Mutating a nanobody against an Rdx family protein

The target, an Rdx family protein or possibly one domain of it: MKIEIEYCVPCGYLPRATEAQTRLLEEFGNRLEAVALKTGRKGVFTFRADGEVIYEKPDVFDIEKIVAEVRSRLPEEPGVQPEGRDLLMGKKH

The starting nanobody: QVQLQESGGGLVQAGGSLRLSCAASGSISSLYEMTWYRQAPGKQREWVATMFSDGMKEYASSVEGRFTLSRDNAKNTVYLQMNSLKPEDTAVYYCNLYSGGTDYWGQGTQVTVSS

The predicted pose of the binder on its target:
Amino acid sequence: MKIEIEYCVPCGYLPRATEAQTRLLEEFGNRLEAVALKTGRKGVFTFRADGEVIYEKPDVFDIEKIVAEVRSRLPEEPGVQPEGRDLLMGKKH
Amino acid sequence: QVQLQESGGGLVQAGGSLRLSCAASGSISSLYEMTWYRQAPGKQREWVATMFSDGMKEYASSVEGRFTLSRDNAKNTVYLQMNSLKPEDTAVYYCNLYSGGTDYWGQGTQVTVSS
């Protein structure tokens, strides 16, 4: 999954965009392929997951709602176990 | 530190007018936005209008033509003139300031429009 954060450069949204990028990478790590920042025109603040809009200004911004939406869109990975010990023991290669 | 104070709410009959004020104190980035949201009982907070730092204004379609933003830069205050009020405009109105990567919120001011 690739996340794109399009932000208004002249509006001064870079600090919010970088904070959101950090939050998403800290939460999901390598489950995300990338969290990209994209420069945008005036009035834009938009998050896309694989091209689908998951947040758009002027909706109330809430990073934890965005995190939840990203989590709901991540597929369950093969071999992932609720008890991670079995995952480690299952790797014989 | 930034503090916001909303004022100007009250009870008004349908078709009436109110003017809300949002005054900001403290240090504000030169790149800022002041936004009005509103929340009716049992509903989510919804966008009403935004004043950008360059003076550009945007309005939700439900209020366009009835509500007007203005500002007094000397007082760091944004005004929301609300005309032709409807019972559907009844809500707590919140001022938000985005400045330097941070949102600041006021405590809200109640607007009640009676039929």
């Amino acid at each position: 999954m690739k996340i794109e954060i399009e932000y208004c450069v002249p509006c001064g949204y870079l600090p919010r965009a970088t904070e959101a990028q950090t939050r998403l990478l800290e939460e999901f790590g390598n489950r995300l392929e990338a969290v990209a920042l994209k420069t945008g025109r005036k009035g834009v603040f938009t998050f896309r997951a694989d091209g689908e809009v998951i947040y758009e200004k002027p909706d109330v911004f809430d990073i934890e709602k965005i995190v939840a939406e990203v989590r709901s869109r991540l597929p369950e990975e093969p071999g992932v176990q609720p008890e991670g010990r079995d995952l480690l023991m299952g790797k014989k290669h | 530190q930034v503090q916001l104070q909303e004022s100007g709410g009250g009870l008004v009959q349908a078709g009436g007018s109110l003017r809300l004020s949002c005054a900001a104190s403290g240090s504000i980035s030169s790149l800022y936005e002041m936004t009005w949201y509103r929340q009716a009982p049992g509903k989510q907070r919804e966008w009403v209008a935004t004043m950008f730092s360059d003076g550009m204004k945007e309005y939700a379609s439900s209020v366009e033509g009835r509500f007007t933003l203005s500002r007094d830069n000397a007082k760091n205050t944004v005004y929301l003139q609300m005309n032709s009020l409807k019972p559907e405009d009844t809500a707590v109105y919140y001022c938000n300031l985005y400045s330097g990567g941070t949102d600041y919120w006021g405590q809200g001011t109640q607007v009640t429009v009676s039929s």

The site combined helical target residues, including Tyr13, Pro15 and Arg16, with loops carrying Pro10 to Gly12, Lys42, Gly43 and Lys57 to Val60. The nanobody met it with its three CDR loops and part of its framework. Every structure and effect described here was computed, and none was measured. Numbering runs sequentially along each chain, without an antibody scheme. Each trial mutated the binder and was compared with the working design, the best sequence up to that point.

1. Glu33Asp+Tyr98Leu made the binder far less sticky in the prediction. In CDR1, Glu33 had hydrogen-bonded and packed with target Tyr13 and formed a salt bridge with target Lys57. In CDR3, Tyr98 had hydrogen-bonded to the target's Gly12 backbone and lain against its Tyr13 and Arg16. The variant had no reliable pose, and the two mutations could not be judged separately.

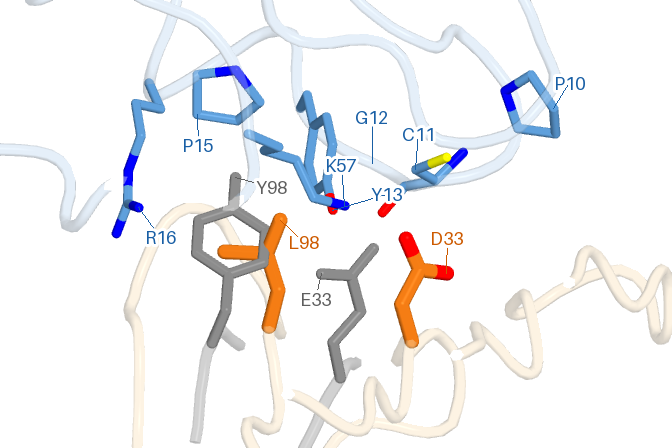
Glu33Asp+Tyr98Leu near target Gly12, Tyr13, Arg16 and Lys57, with old side chains gray, new ones orange and target residues blue. Only one of the repeated predictions is pictured each time, with dashes for its possible hydrogen bonds; the text follows the consensus of the predictions, so the two can differ.

2. The Tyr98Leu+Asp103Gly form was predicted to grip much less tightly. Besides replacing the tyrosine, it removed the CDR3 carboxylate that had paired with target Arg16. Again the binder could not be placed with confidence.

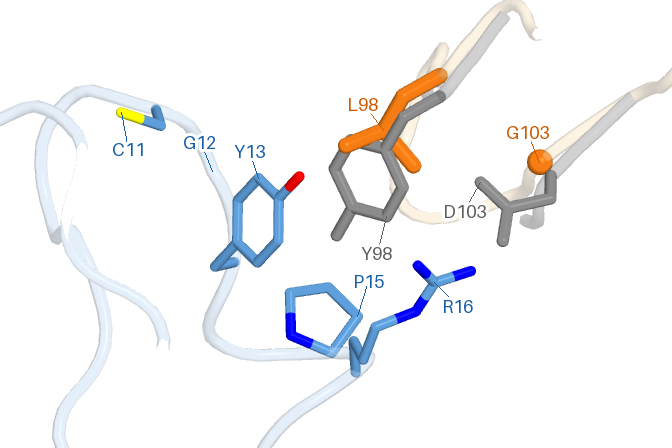
Tyr98Leu+Asp103Gly overlaid on the earlier pose, near target Gly12, Tyr13 and Arg16.

3. With Asp103Ala, the modelled hold loosened sharply. Alanine could not form the salt bridge to target Arg16, and this change alone left no dependable pose, suggesting that the charge pair anchored CDR3.

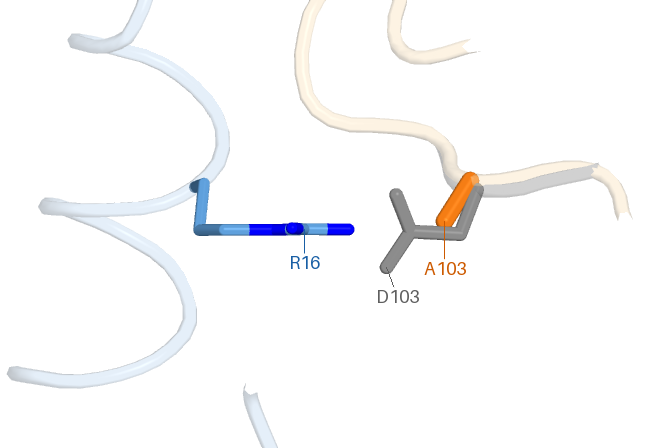
Asp103Ala overlaid on the earlier pose, beside target Arg16.

4. Ser53Tyr+Gly100Leu came out as a predicted gain. In CDR2, Ser53 had lacked a lasting contact, whereas tyrosine packed against target Pro10 and Cys11, a surface plausibly suited to a flat ring. Leu100 in CDR3 only grazed target Gly12 and Pro15, and binder Phe52 now met target Gly43. Both mutations entered the working design.

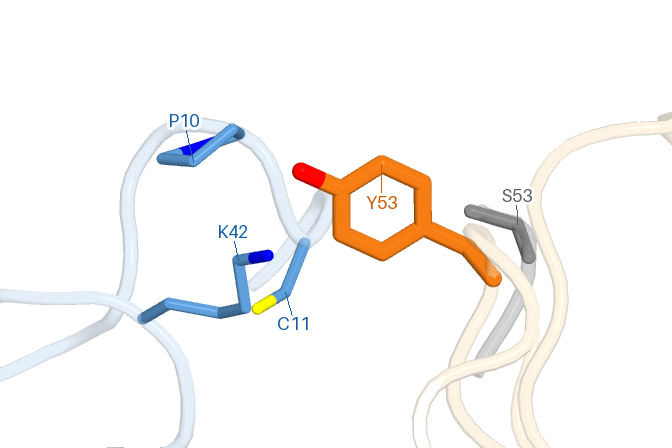
Ser53Tyr beside target Pro10, Cys11 and Lys42.

5. The sequence containing Phe52Asn+Asp54Glu bound far more loosely in the model. In CDR2, Phe52 had rested on target Gly43 and Asp54 had formed a salt bridge with target Lys42; neither replacement held a contact. Binder Glu33 and Met56 also lost their packing on target Tyr13 and Lys42, respectively.

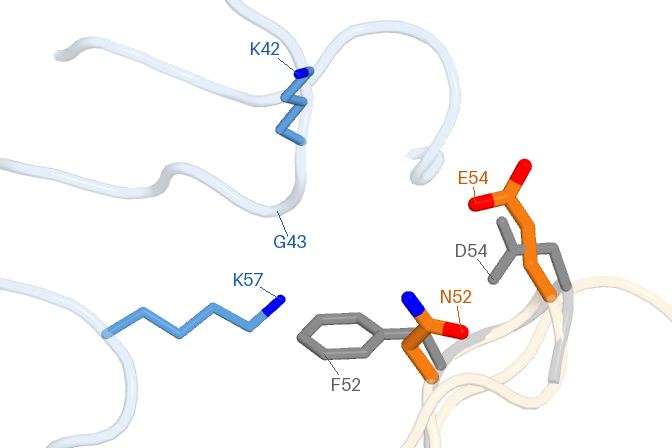
Phe52Asn+Asp54Glu near target Lys42, Gly43 and Lys57.

6. Glu33Ala appeared to leave predicted affinity much lower. A methyl group could replace neither the hydrogen bond to target Tyr13 nor the salt bridge to target Lys57, and no convincing pose emerged. The glutamate looked like another anchor.

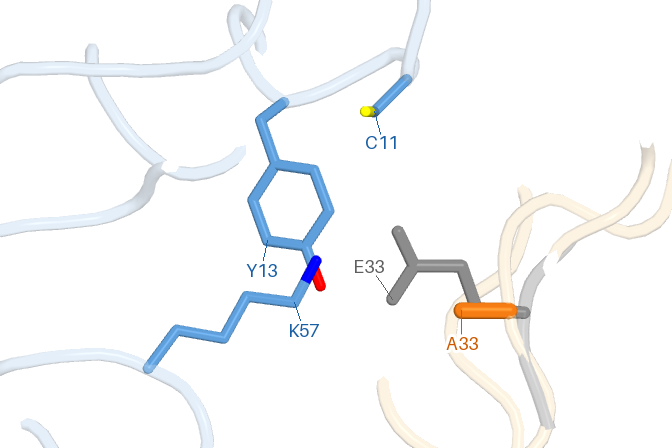
Glu33Ala overlaid on the earlier pose, near target Tyr13 and Lys57.

7. Phe52Leu rendered the modelled binder stickier. Position 52 traded its contact with target Gly43 for one with target Lys42, which binder Tyr53 now reached too, while binder Met56 let go. Perhaps the smaller hydrophobic residue let CDR2 settle around the lysine's hydrocarbon stem. Leu52 was carried forward.

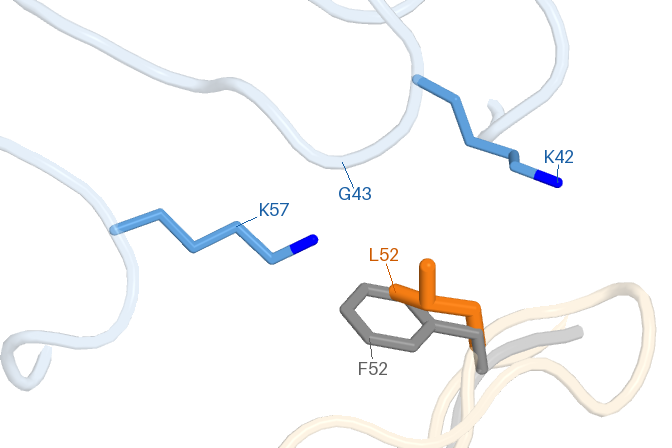
Phe52Leu near target Lys42, Gly43 and Lys57.

8. The Asp54Glu form had a far weaker computed grip. Glutamate kept the charge but lost both the salt bridge and the packing with target Lys42. Binder Tyr53 also came off that lysine, and framework Arg45 off target Val60. One extra methylene apparently put the carboxylate out of position.

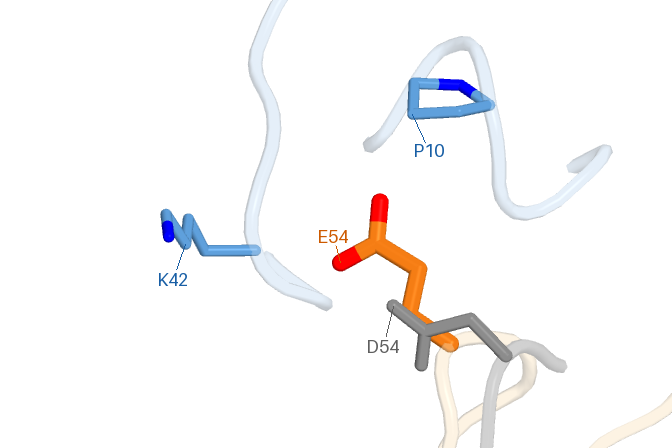
Asp54Glu near target Pro10 and Lys42.

9. With Leu31Ile+Lys57Ile present, the predicted hold tightened. In CDR1, Leu31 had packed on target Cys11, while isoleucine merely brushed target Pro10, Cys11 and Gly12. The binder's own position 57, in CDR2, had no stable contact before or after. The contacts did not explain the gain, and the pair joined the working design together.

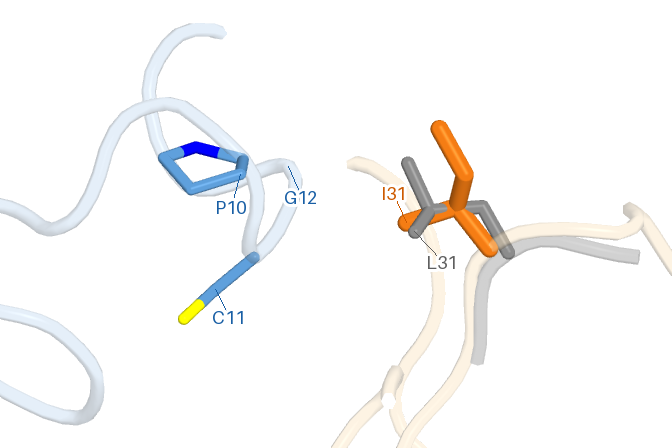
Leu31Ile beside target Pro10, Cys11 and Gly12.

10. Asp54Asn registered as a large predicted loss. The amide kept roughly the size of aspartate but, being uncharged, gave up the salt bridge to target Lys42. Binder Tyr53 and Trp105 also slipped from target Lys42 and Val60, respectively. Taken with the glutamate result, this suggested that both charge and length mattered.

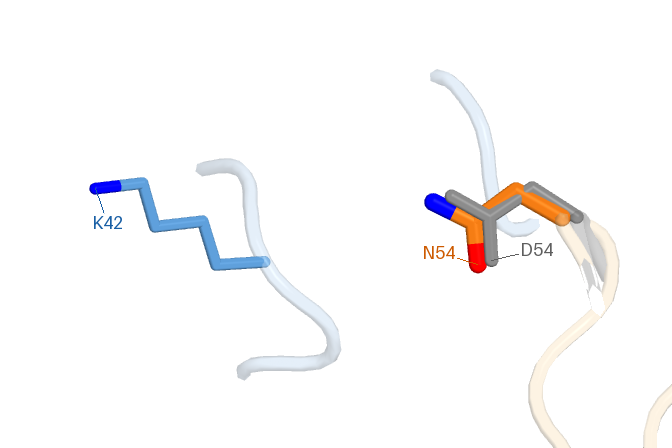
Asp54Asn beside target Lys42.

11. The sequence containing Tyr53Ser was predicted to bind more loosely. The ring had covered target Pro10, Cys11 and Lys42, while serine only skimmed the first two. This isolated reversal supported a contribution from the tyrosine in trial 4.

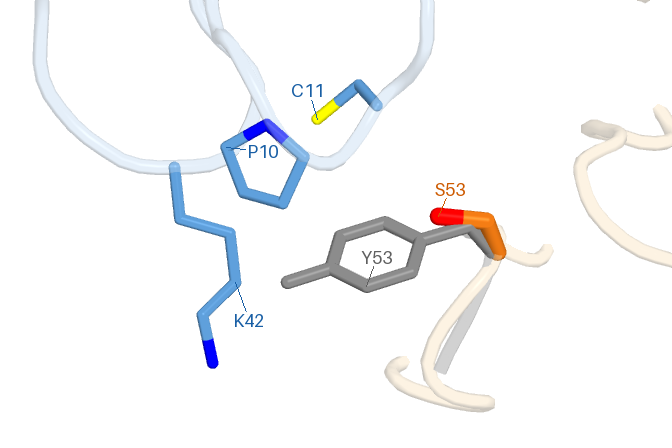
Tyr53Ser near target Pro10, Cys11 and Lys42.

12. Tyr98Trp left the expected affinity far lower. Tryptophan still packed on target Tyr13 and Arg16, but the hydrogen bond to the target's Gly12 backbone vanished. Nearby, binder Leu100 lost the packing it had by now made on Gly12, and binder Gly101 lost its backbone hydrogen bond to Arg16. Aromatic bulk alone seemed insufficient.

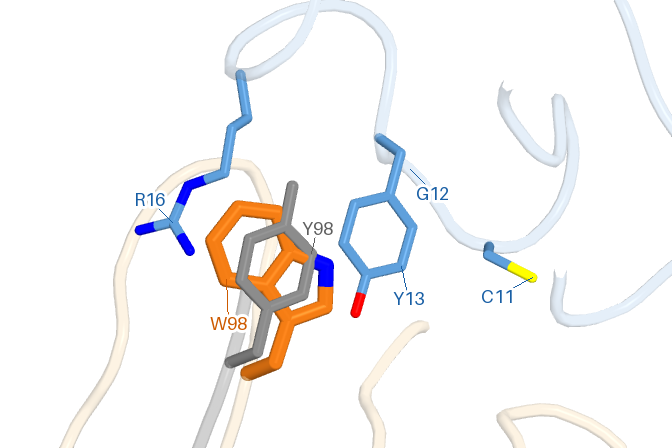
Tyr98Trp near target Gly12, Tyr13 and Arg16.

13. Leu100Asn made the binder about as sticky as before in the model. Packing on target Gly12 gave way to glancing contact with Gly12 and Pro15, so the leucine's contact probably contributed little. The working design kept Leu100.

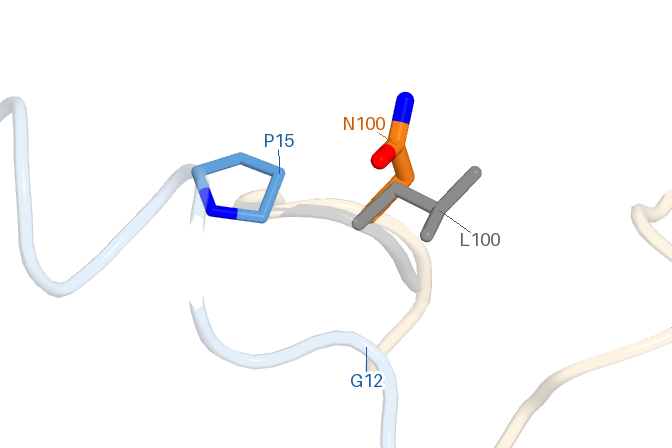
Leu100Asn beside target Gly12 and Pro15.

14. The Gly101Ile form was computed to grip much less tightly. This CDR3 position kept its backbone hydrogen bond to target Arg16 and added packing on target Pro15 and Arg16. Binder Leu52 gained target Gly43, while Leu100 left target Gly12. These contacts hardly accounted for the drop; the loop may have needed a backbone shape that glycine adopts more easily.

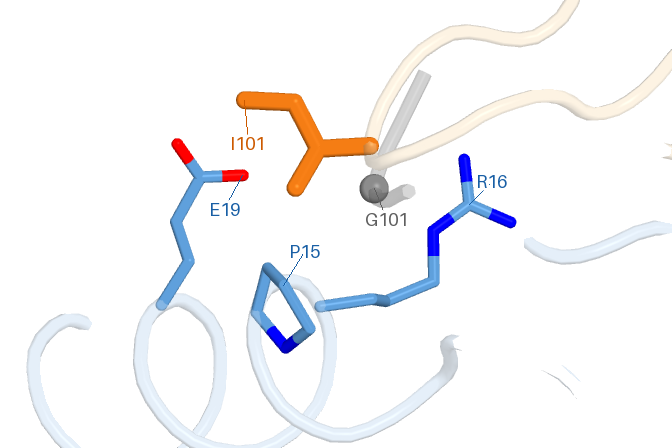
Gly101Ile near target Pro15, Arg16 and Glu19.

15. Under Tyr98Asn, the predicted hold slackened greatly. Asparagine still touched target Tyr13 but lost the packing on Arg16 and the hydrogen bond to Gly12, presumably being too short. Binder Leu100 also left Gly12, and a new backbone hydrogen bond between binder Gly101 and target Gly12 did not compensate.

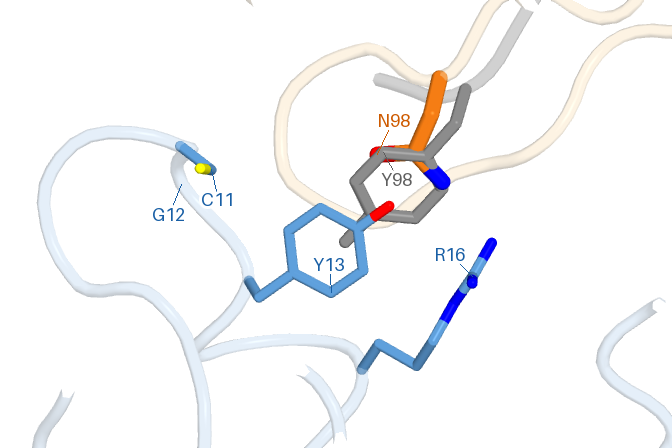
Tyr98Asn near target Gly12, Tyr13 and Arg16.

16. Asp54Asn+Tyr98Met amounted to a heavy computed loss. Methionine preserved the packing on target Tyr13 and Arg16 without the bond to Gly12, and Asn54 again failed to hold target Lys42. Binder Tyr53 and Leu100 lost their contacts with Lys42 and Gly12, respectively. Since Asp54Asn was costly alone, methionine's share remained unclear.

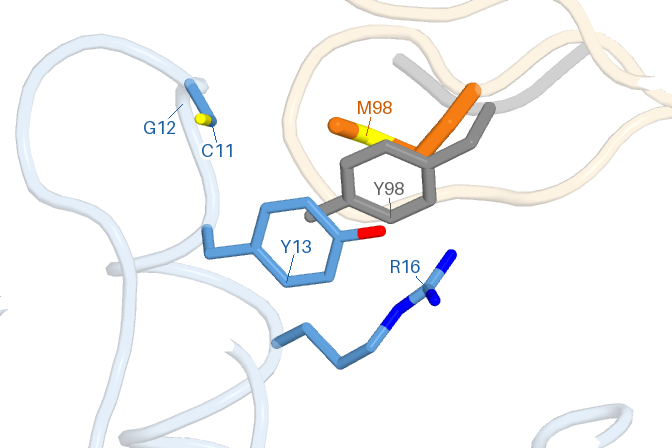
Tyr98Met near target Gly12, Tyr13 and Arg16.

17. The sequence containing Tyr53Ser+Leu100Gly bound more loosely in the prediction. Both positions were left with only faint contacts, Ser53 with target Pro10 and Cys11, and Gly100 with target Gly12 and Pro15. The decline resembled that of Tyr53Ser alone, consistent with the tyrosine being the more useful residue.

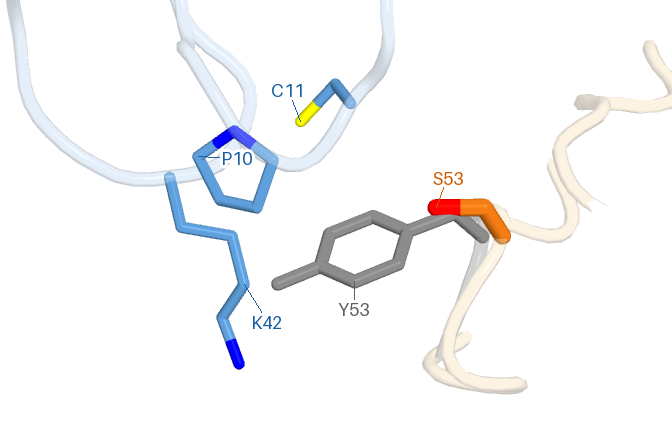
Tyr53Ser beside target Pro10, Cys11 and Lys42.

18. Leu100Met+Asp103Asn left modelled affinity much lower. The binder took a different pose, in which Met100 had no persistent contact and Asn103 hydrogen-bonded to the backbone of target Phe61 instead of pairing with Arg16. The missing charge was the likelier cause, given trial 3, though neither mutation was tested alone.

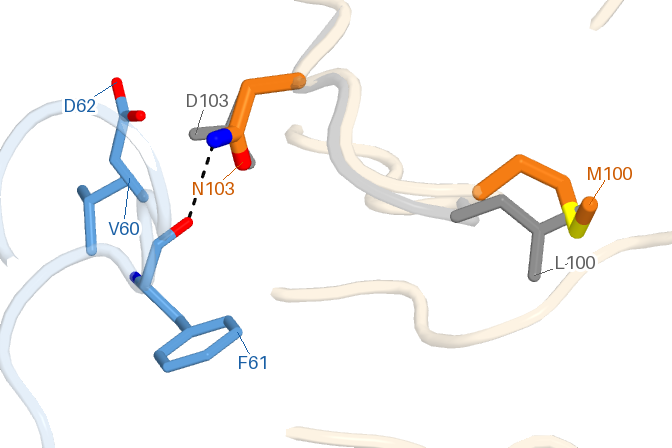
Leu100Met+Asp103Asn near target Val60, Phe61 and Asp62, with the old binder overlaid on the new pose.

The best design overall was the one from trial 9, carrying Leu31Ile+Phe52Leu+Ser53Tyr+Lys57Ile+Gly100Leu. It was predicted to bind far better than the start, with a confidently modelled interface.

Its sequence: QVQLQESGGGLVQAGGSLRLSCAASGSISSIYEMTWYRQAPGKQREWVATMLYDGMIEYASSVEGRFTLSRDNAKNTVYLQMNSLKPEDTAVYYCNLYSLGTDYWGQGTQVTVSS

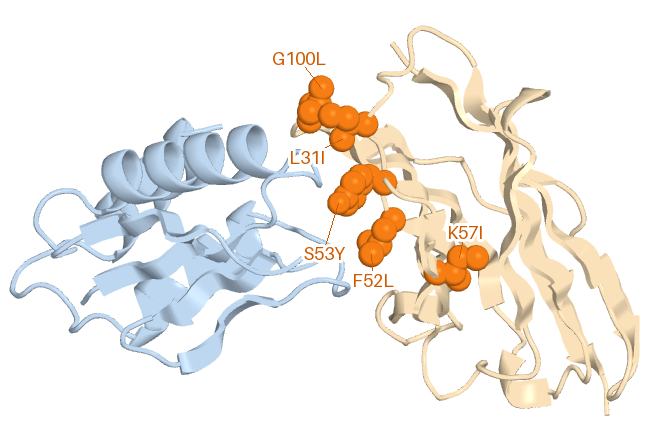
The final complex, with the target pale blue, the binder pale orange and side chains that differ from the start as orange spheres.

For this target, the predictions favored three acidic binder residues, each facing a positive charge: Glu33 at target Lys57 and Tyr13, Asp54 at target Lys42, and Asp103 at target Arg16. They favored tyrosine at 98, the only residue tried there that was seen both to pack and to hydrogen-bond to the target's Gly12 backbone, and glycine at 101. Around target Pro10, Cys11 and Lys42, they preferred a tyrosine ring at 53, with leucine over phenylalanine at 52. The isoleucines at 31 and 57 were supported only as a pair, and position 100 tolerated asparagine. Framework Tyr37, Arg45, Trp47 and Trp105 covered target Pro58 and Val60 but were never varied. The changes to avoid, on these predictions, were neutralizing any of the three acids, lengthening Asp54, replacing Tyr98, shrinking Tyr53 and putting a bulky branched side chain at 101.